Q: The target is a bacterial antibiotic biosynthesis monooxygenase: MDQHTTYLQQLQHNGGPVVLINQFDVAPEDAERFLDASADDAGFMRQQPGCISTQLHRGTAGSSTFVNVAVWESARGLGDAFRSPEFRTRTAQYPDSTVASPHVFEKVAVPGVCVA

The starting design is a 77-residue minibinder: MTIREVFKKISKKIDDEEAKSIIYINLMMVFGGGNVENFSKEEIEEKIEKLAFQLSASPYKEEVAQFLEDLKKVLLN

A model of the two together, with the target as the first chain:
């Protein structure tokens, strides 16, 4: 976690689009329950104003580490969803072993390589 | 006792639902939802300091201060 910047500060970012990258570490025995909770959570998030896309990734080689990459029109829309009681209710469905590490990014252009 | 159960117990004093959501999300990011017994007292102290930093940008200053004090009493007594 960045010593100079909090997640709450990142959610105050003006403008967009932004990319939320959220790493989840889960006990191996909890992986299926995690997937069930994440599916419900993703269904909710997809319907929120400003959510463009969301994609969950599972680590290879039988890993129980997951990464969600979500694109939002703005940090404000993401923040509104994150602060909602509906999201709080859904986070209670995750296994207790779940540790989330979210961070909010904006794309960076590298000429000849990628666009922002 | 789990961190989720601790939150439910001490957050009853907080009336504002957005304040509860902000505190809960940051609590889960720092501690996770698991058993309090998973942490040493030194780890708990370190995590409470980290939580205080994460919540320092919150507009709910009184709710955060009250929650952090109650959390210390529950976890470090």

How does it sit?

A: Its second helix lies across target F82, R83, F87 and R88, reaching Y7, L8 and P102. Its first helix meets the target loop around D96, and its third meets the target's N-terminal stretch. All structures and outcomes here are model predictions, so experiments might show otherwise.

Q: The first step is T2H+G34N, at two binder loop residues that graze target D96. How would you describe its impact on binding?

A: Negative, by prediction. The variant has no reliable placement, so contacts cannot explain the loss.

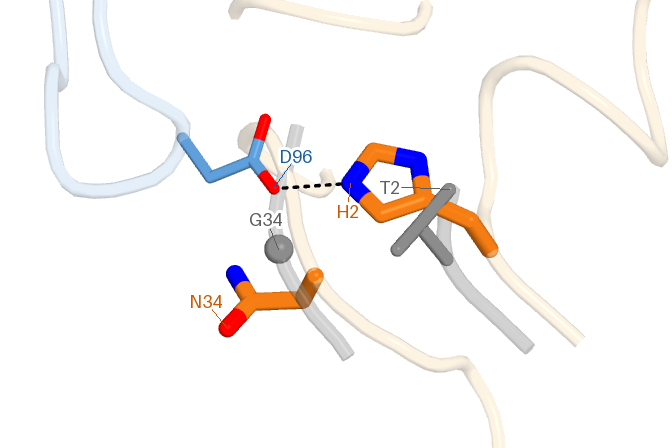
T2H+G34N beside target D96, with old side chains gray, new ones orange and target residues blue. These views use one predicted model apiece and draw its polar contacts as dashes; the text counts only contacts that most of the models share.

Q: Binder R4 hydrogen-bonds to the backbone of target T91 and Y94 and pairs with D96, while binder E17 pairs with target R88. Is R4L+E17P enhancing, neutral or detrimental?

A: Strongly detrimental, as modelled, with no dependable pose. Both salt-bridging charges go, and proline may disturb the helix, but either edit could be responsible.

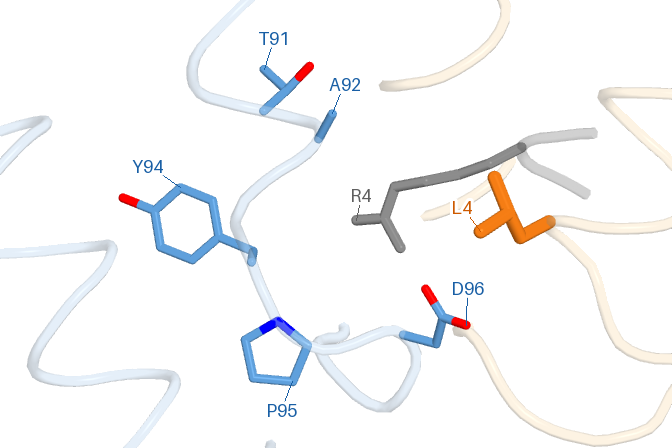
R4L near target T91, Y94 and D96.

Q: Binder M29 rests against target Y7 and P102, and binder L55 brushes target L8. Does M29V+L55W favor binding or disfavor it?

A: It is predicted to disfavor it heavily, and the binder's position becomes uncertain. Valine may be too short, or tryptophan too bulky.

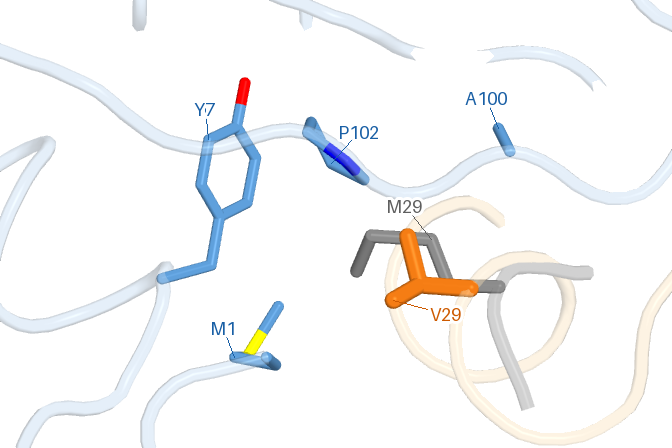
M29V near target Y7 and P102.

Q: R4K changes the arginine that holds target T91, Y94 and D96. If built, would it beat the starting design?

A: Most likely yes, by a wide predicted margin, so R4K carries forward. Lysine keeps the salt bridge to target D96, bonds to the backbone of A92 and Y94, and packs against A92 and D96. Binder Y24 also gains contact with target A92. A slimmer positive side chain seems to fit this loop better.

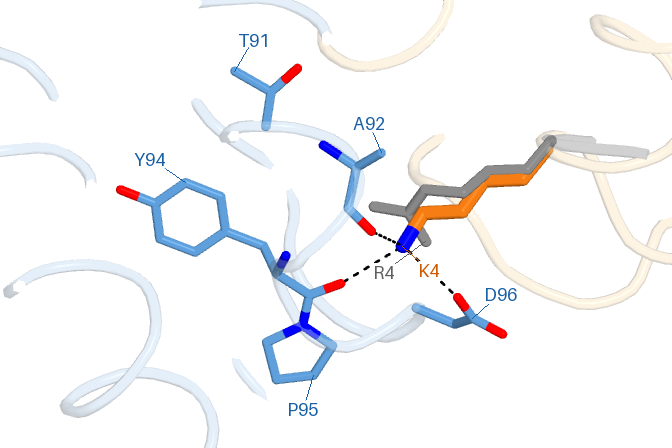
R4K with target A92, Y94 and D96.

Q: Binder Q54 skims target T6, Y7 and L8, and binder S58 just reaches that same leucine. Would Q54Y+S58E be a gain or a loss?

A: A large computed loss. No convincing pose emerges, leaving the cause unclear.

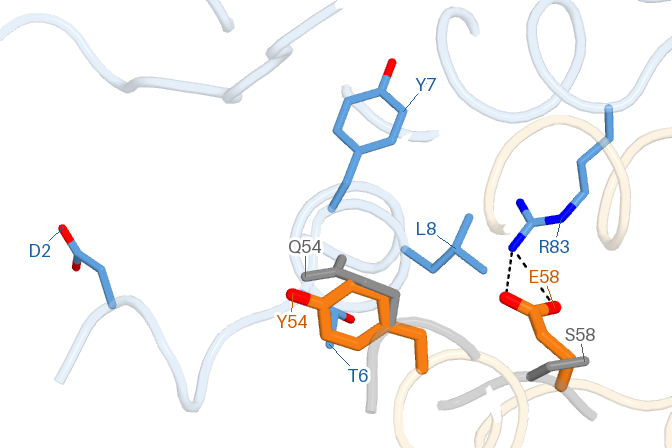
Q54Y+S58E around target T6, Y7 and L8.

Q: Binder K50 grazes target M1, and binder Q54 only skims target T6 through L8. Is K50R+Q54E favorable?

A: Yes, it is predicted to be, and both edits join the best design so far. E54 hydrogen-bonds to the backbone of target Y7, R50 lightly contacts the target's first few residues, and binder F53 gains packing against target T5. A carboxylate plausibly suits an exposed backbone NH at the start of the target helix, though neither edit is tested alone.

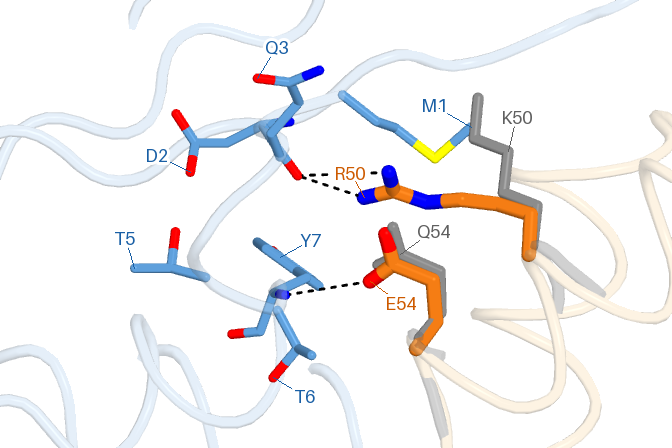
K50R+Q54E beside target M1, D2, T6 and Y7.

Q: M29H replaces the methionine lying against target Y7 and P102. What is its impact?

A: Negligible, by prediction, so methionine stays. Histidine keeps both contacts and adds target A100, apparently filling the space about equally well.

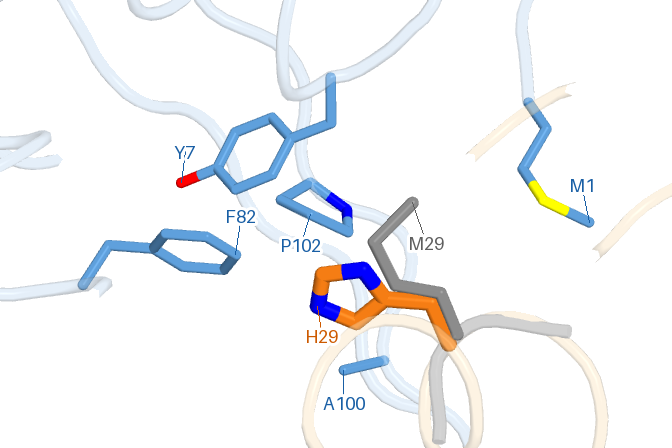
M29H among target Y7, A100 and P102.

Q: Binder V30 has no consistent target contact, and binder F53 leans on target T5 and T6. How would you classify V30Y+F53Y?

A: Strongly detrimental in the model. Y30 grazes target V99, while Y53 packs against target H4 and T6 and bonds to the H4 backbone. Binder M29 and E54 gain contacts, but binder E17 and S21 lose hydrogen bonds to target R88, R83 and S84. The binder may shift at the expense of that central patch.

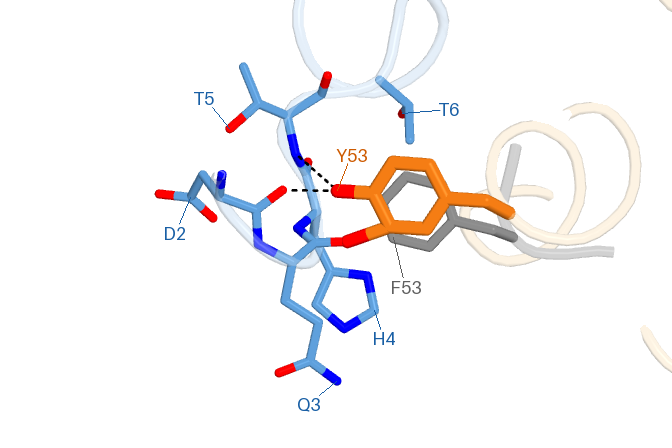
F53Y beside target H4, T5 and T6.

Q: Binder T2 only brushes target D96. Does T2R favor binding?

A: It is expected to disfavor it. R2 forms a salt bridge with target D96, but binder K4 loses its packing against target A92. Two positive side chains may be competing for one aspartate.

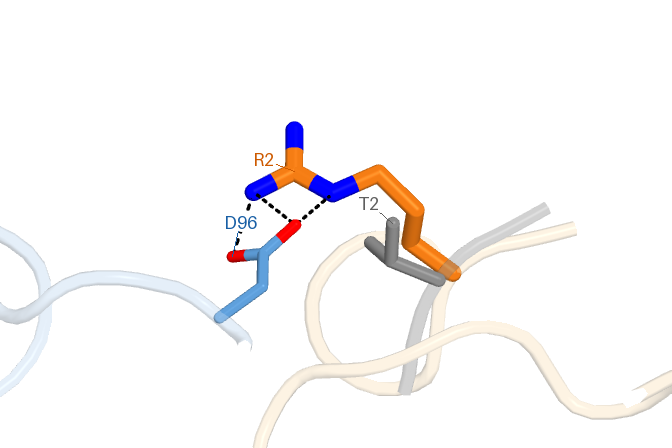
T2R next to target D96.

Q: Binder E54 bonds to the backbone of target Y7. Would E54V beat the best design so far?

A: Probably not; it is predicted to fall far short. Valine merely skims target T6 and L8, and its side chain cannot hydrogen-bond. Binder M29 gains packing, but binder K4, E17 and S21 lose contacts, suggesting that the glutamate helps seat the whole binder.

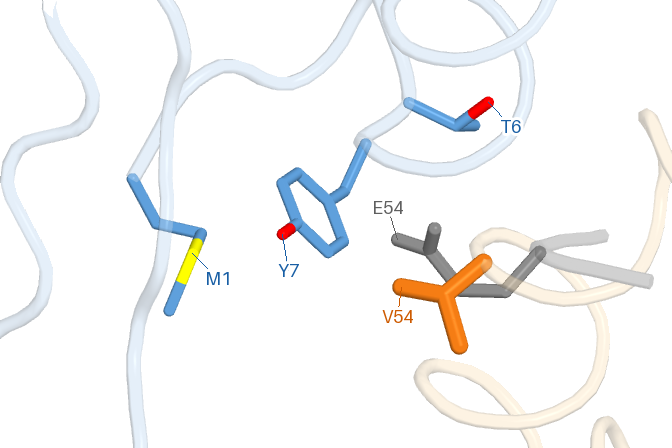
E54V near target T6 and Y7.

Q: Binder F7 grazes target R88. Binder S21 nestles against target R83, bonding to R88 and the backbone of R83 and S84. Is F7D+S21E a gain or a loss?

A: A large predicted loss. E21 salt-bridges target R88 but gives up the backbone bonds, D7 makes no lasting contact, and binder K4 and Y24 stop packing against target A92. Glutamate may crowd the site, or losing phenylalanine may loosen the binder's core.

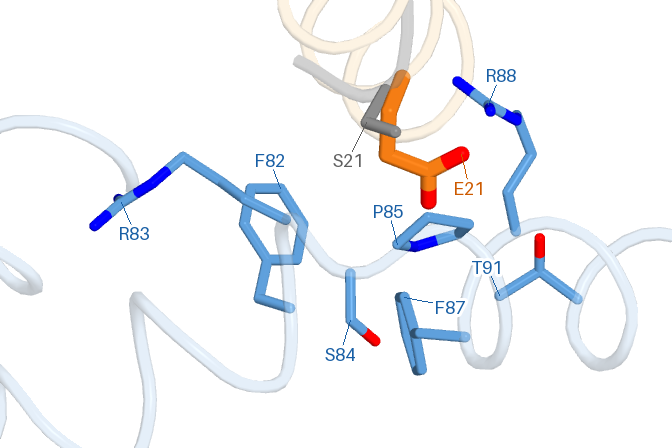
S21E among target R83, S84 and R88.

Q: With binder M29 against target Y7 and P102, and binder F53 against target T5 and T6, is M29I+F53Y favorable?

A: Neutral, as computed, and it is not kept. I29 holds the same partners, while Y53 trades target T5 for a backbone bond to H4. This points to V30Y in the earlier loss, unless M29I masks a cost here.

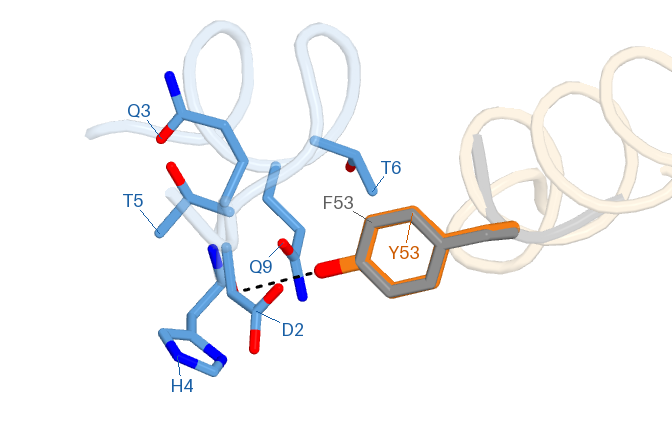
F53Y alongside target H4, T5 and T6.

Q: Binder E54 holds the backbone of target Y7, and binder S56 brushes target T6. What impact would E54D+S56A have?

A: A negative one, by prediction. D54 makes only glancing contacts, A56 has no steady partner, and binder F53 loses target T5. Aspartate is probably too short for the backbone bond, although S56A may contribute.

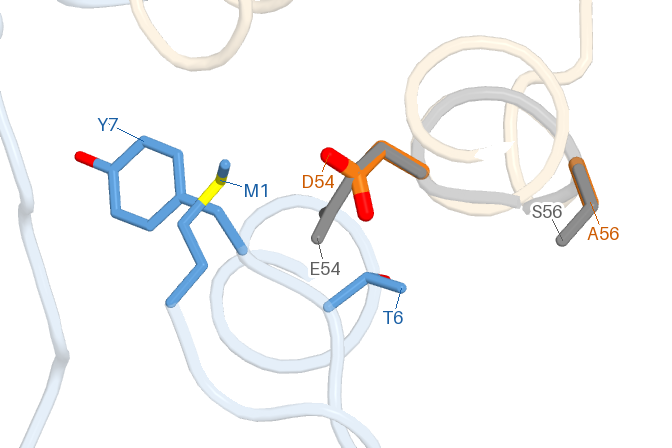
E54D+S56A near target M1, T6 and Y7.

Q: Binder I25 sits against target F82 and F87. Is I25N enhancing, neutral or detrimental?

A: Enhancing, as modelled, and it carries forward. Asparagine still meets both phenylalanines and adds hydrogen bonds to target T91 and the F82 backbone. This greasy-looking patch has polar groups that an amide seems to satisfy.

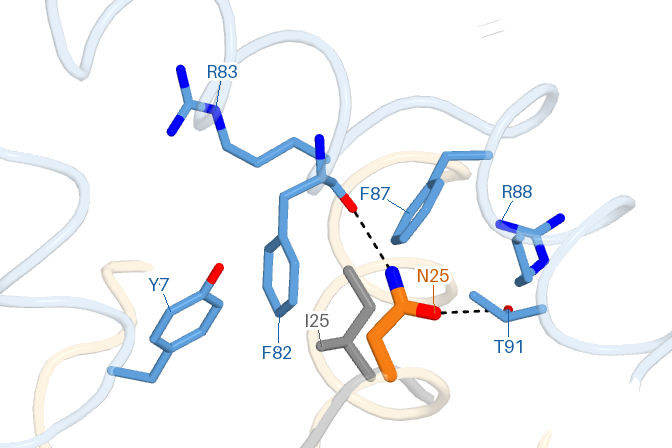
I25N with target F82, F87 and T91.

Q: Binder Y24 lies on target R88, T91 and A92, while binder N26 hardly reaches target L8 and F82. Does Y24F+N26I favor binding or disfavor it?

A: It favors it in the predictions, and both edits are kept. F24 retains the same partners, I26 packs against target L8 and F82, and binder E54 gains packing with target T6. Better hydrophobic filling is a plausible reason, but the credit cannot be divided.

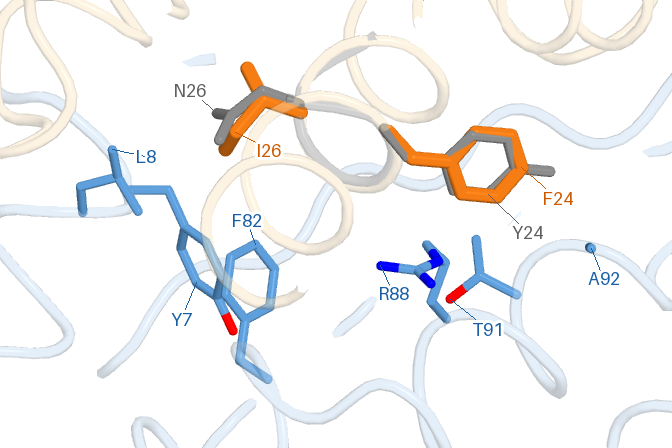
Y24F+N26I among target L8, F82, R88 and A92.

Q: Binder E17 has a salt bridge and a backbone hydrogen bond to target R88. Would E17Q beat the best design so far?

A: Probably not; they are predicted to be even, so glutamate stays. Glutamine keeps the backbone bond and hydrogen-bonds to target R88, while binder E18 gains a salt bridge with target R83, perhaps compensating.

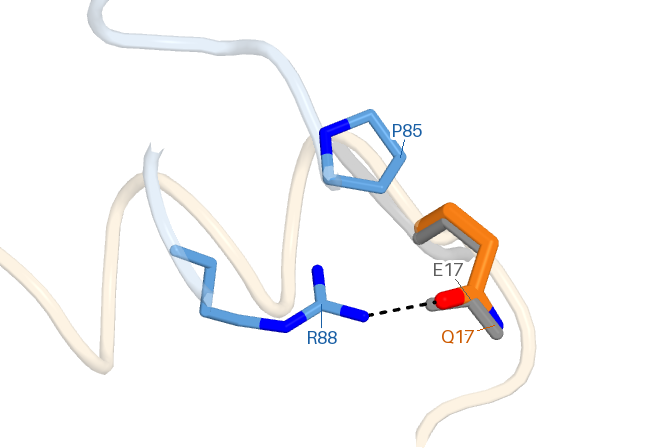
E17Q beside target P85 and R88.

Q: Binder N25 touches target F82 and F87, bonding to T91 and the F82 backbone. Would N25Q be a gain or a loss?

A: Neither, as computed, so asparagine stays. Glutamine loses the backbone bond but keeps the other contacts and packs against target T91, while binder I26 reaches target Y7. The extra packing may offset the lost bond.

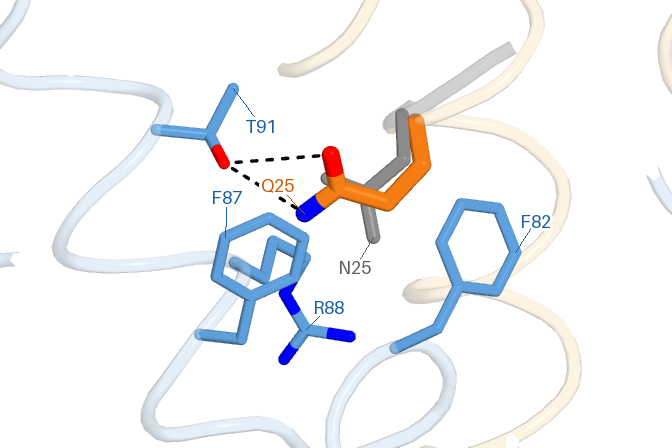
N25Q with target F82, F87 and T91.

Q: Which design is best overall?

A: The one carrying R4K+Y24F+I25N+N26I+K50R+Q54E, which has a confidently modelled interface and far better predicted binding than the start: MTIKEVFKKISKKIDDEEAKSIIFNILMMVFGGGNVENFSKEEIEEKIERLAFELSASPYKEEVAQFLEDLKKVLLN

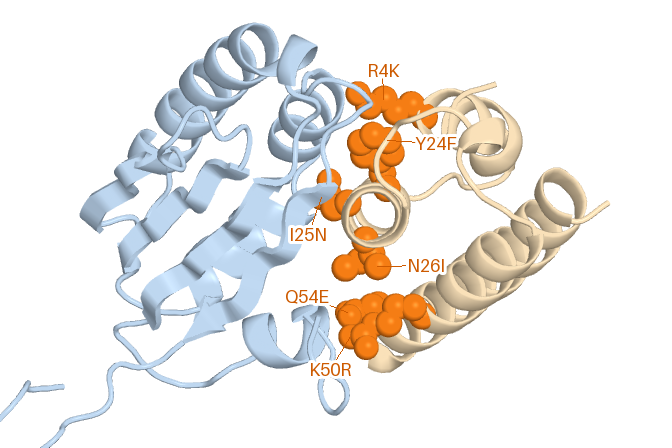
The final complex, with the target pale blue, the binder pale orange and changed side chains as orange spheres.

Q: What does this target want from a binder?

A: The predictions favor a second helix that mixes packing with hydrogen bonds. That means a small serine at binder position 21 for target R83, S84 and R88, an aromatic ring at 24, an amide at 25 for target T91, and probably a hydrophobe at 26 for target L8 and F82. Binder position 17 accepts glutamate or glutamine, and 29 accepts methionine, histidine and apparently isoleucine.

On the flanks, they favor lysine at binder position 4 for the target's D96 loop, an aromatic ring at 53 against target T6, and glutamate at 54 for the backbone of target Y7.

They disfavor arginine at binder position 2, shorter side chains at 54 and, less certainly, tyrosine at 30. An added salt bridge or packing contact tends not to pay when existing backbone hydrogen bonds are lost along the way.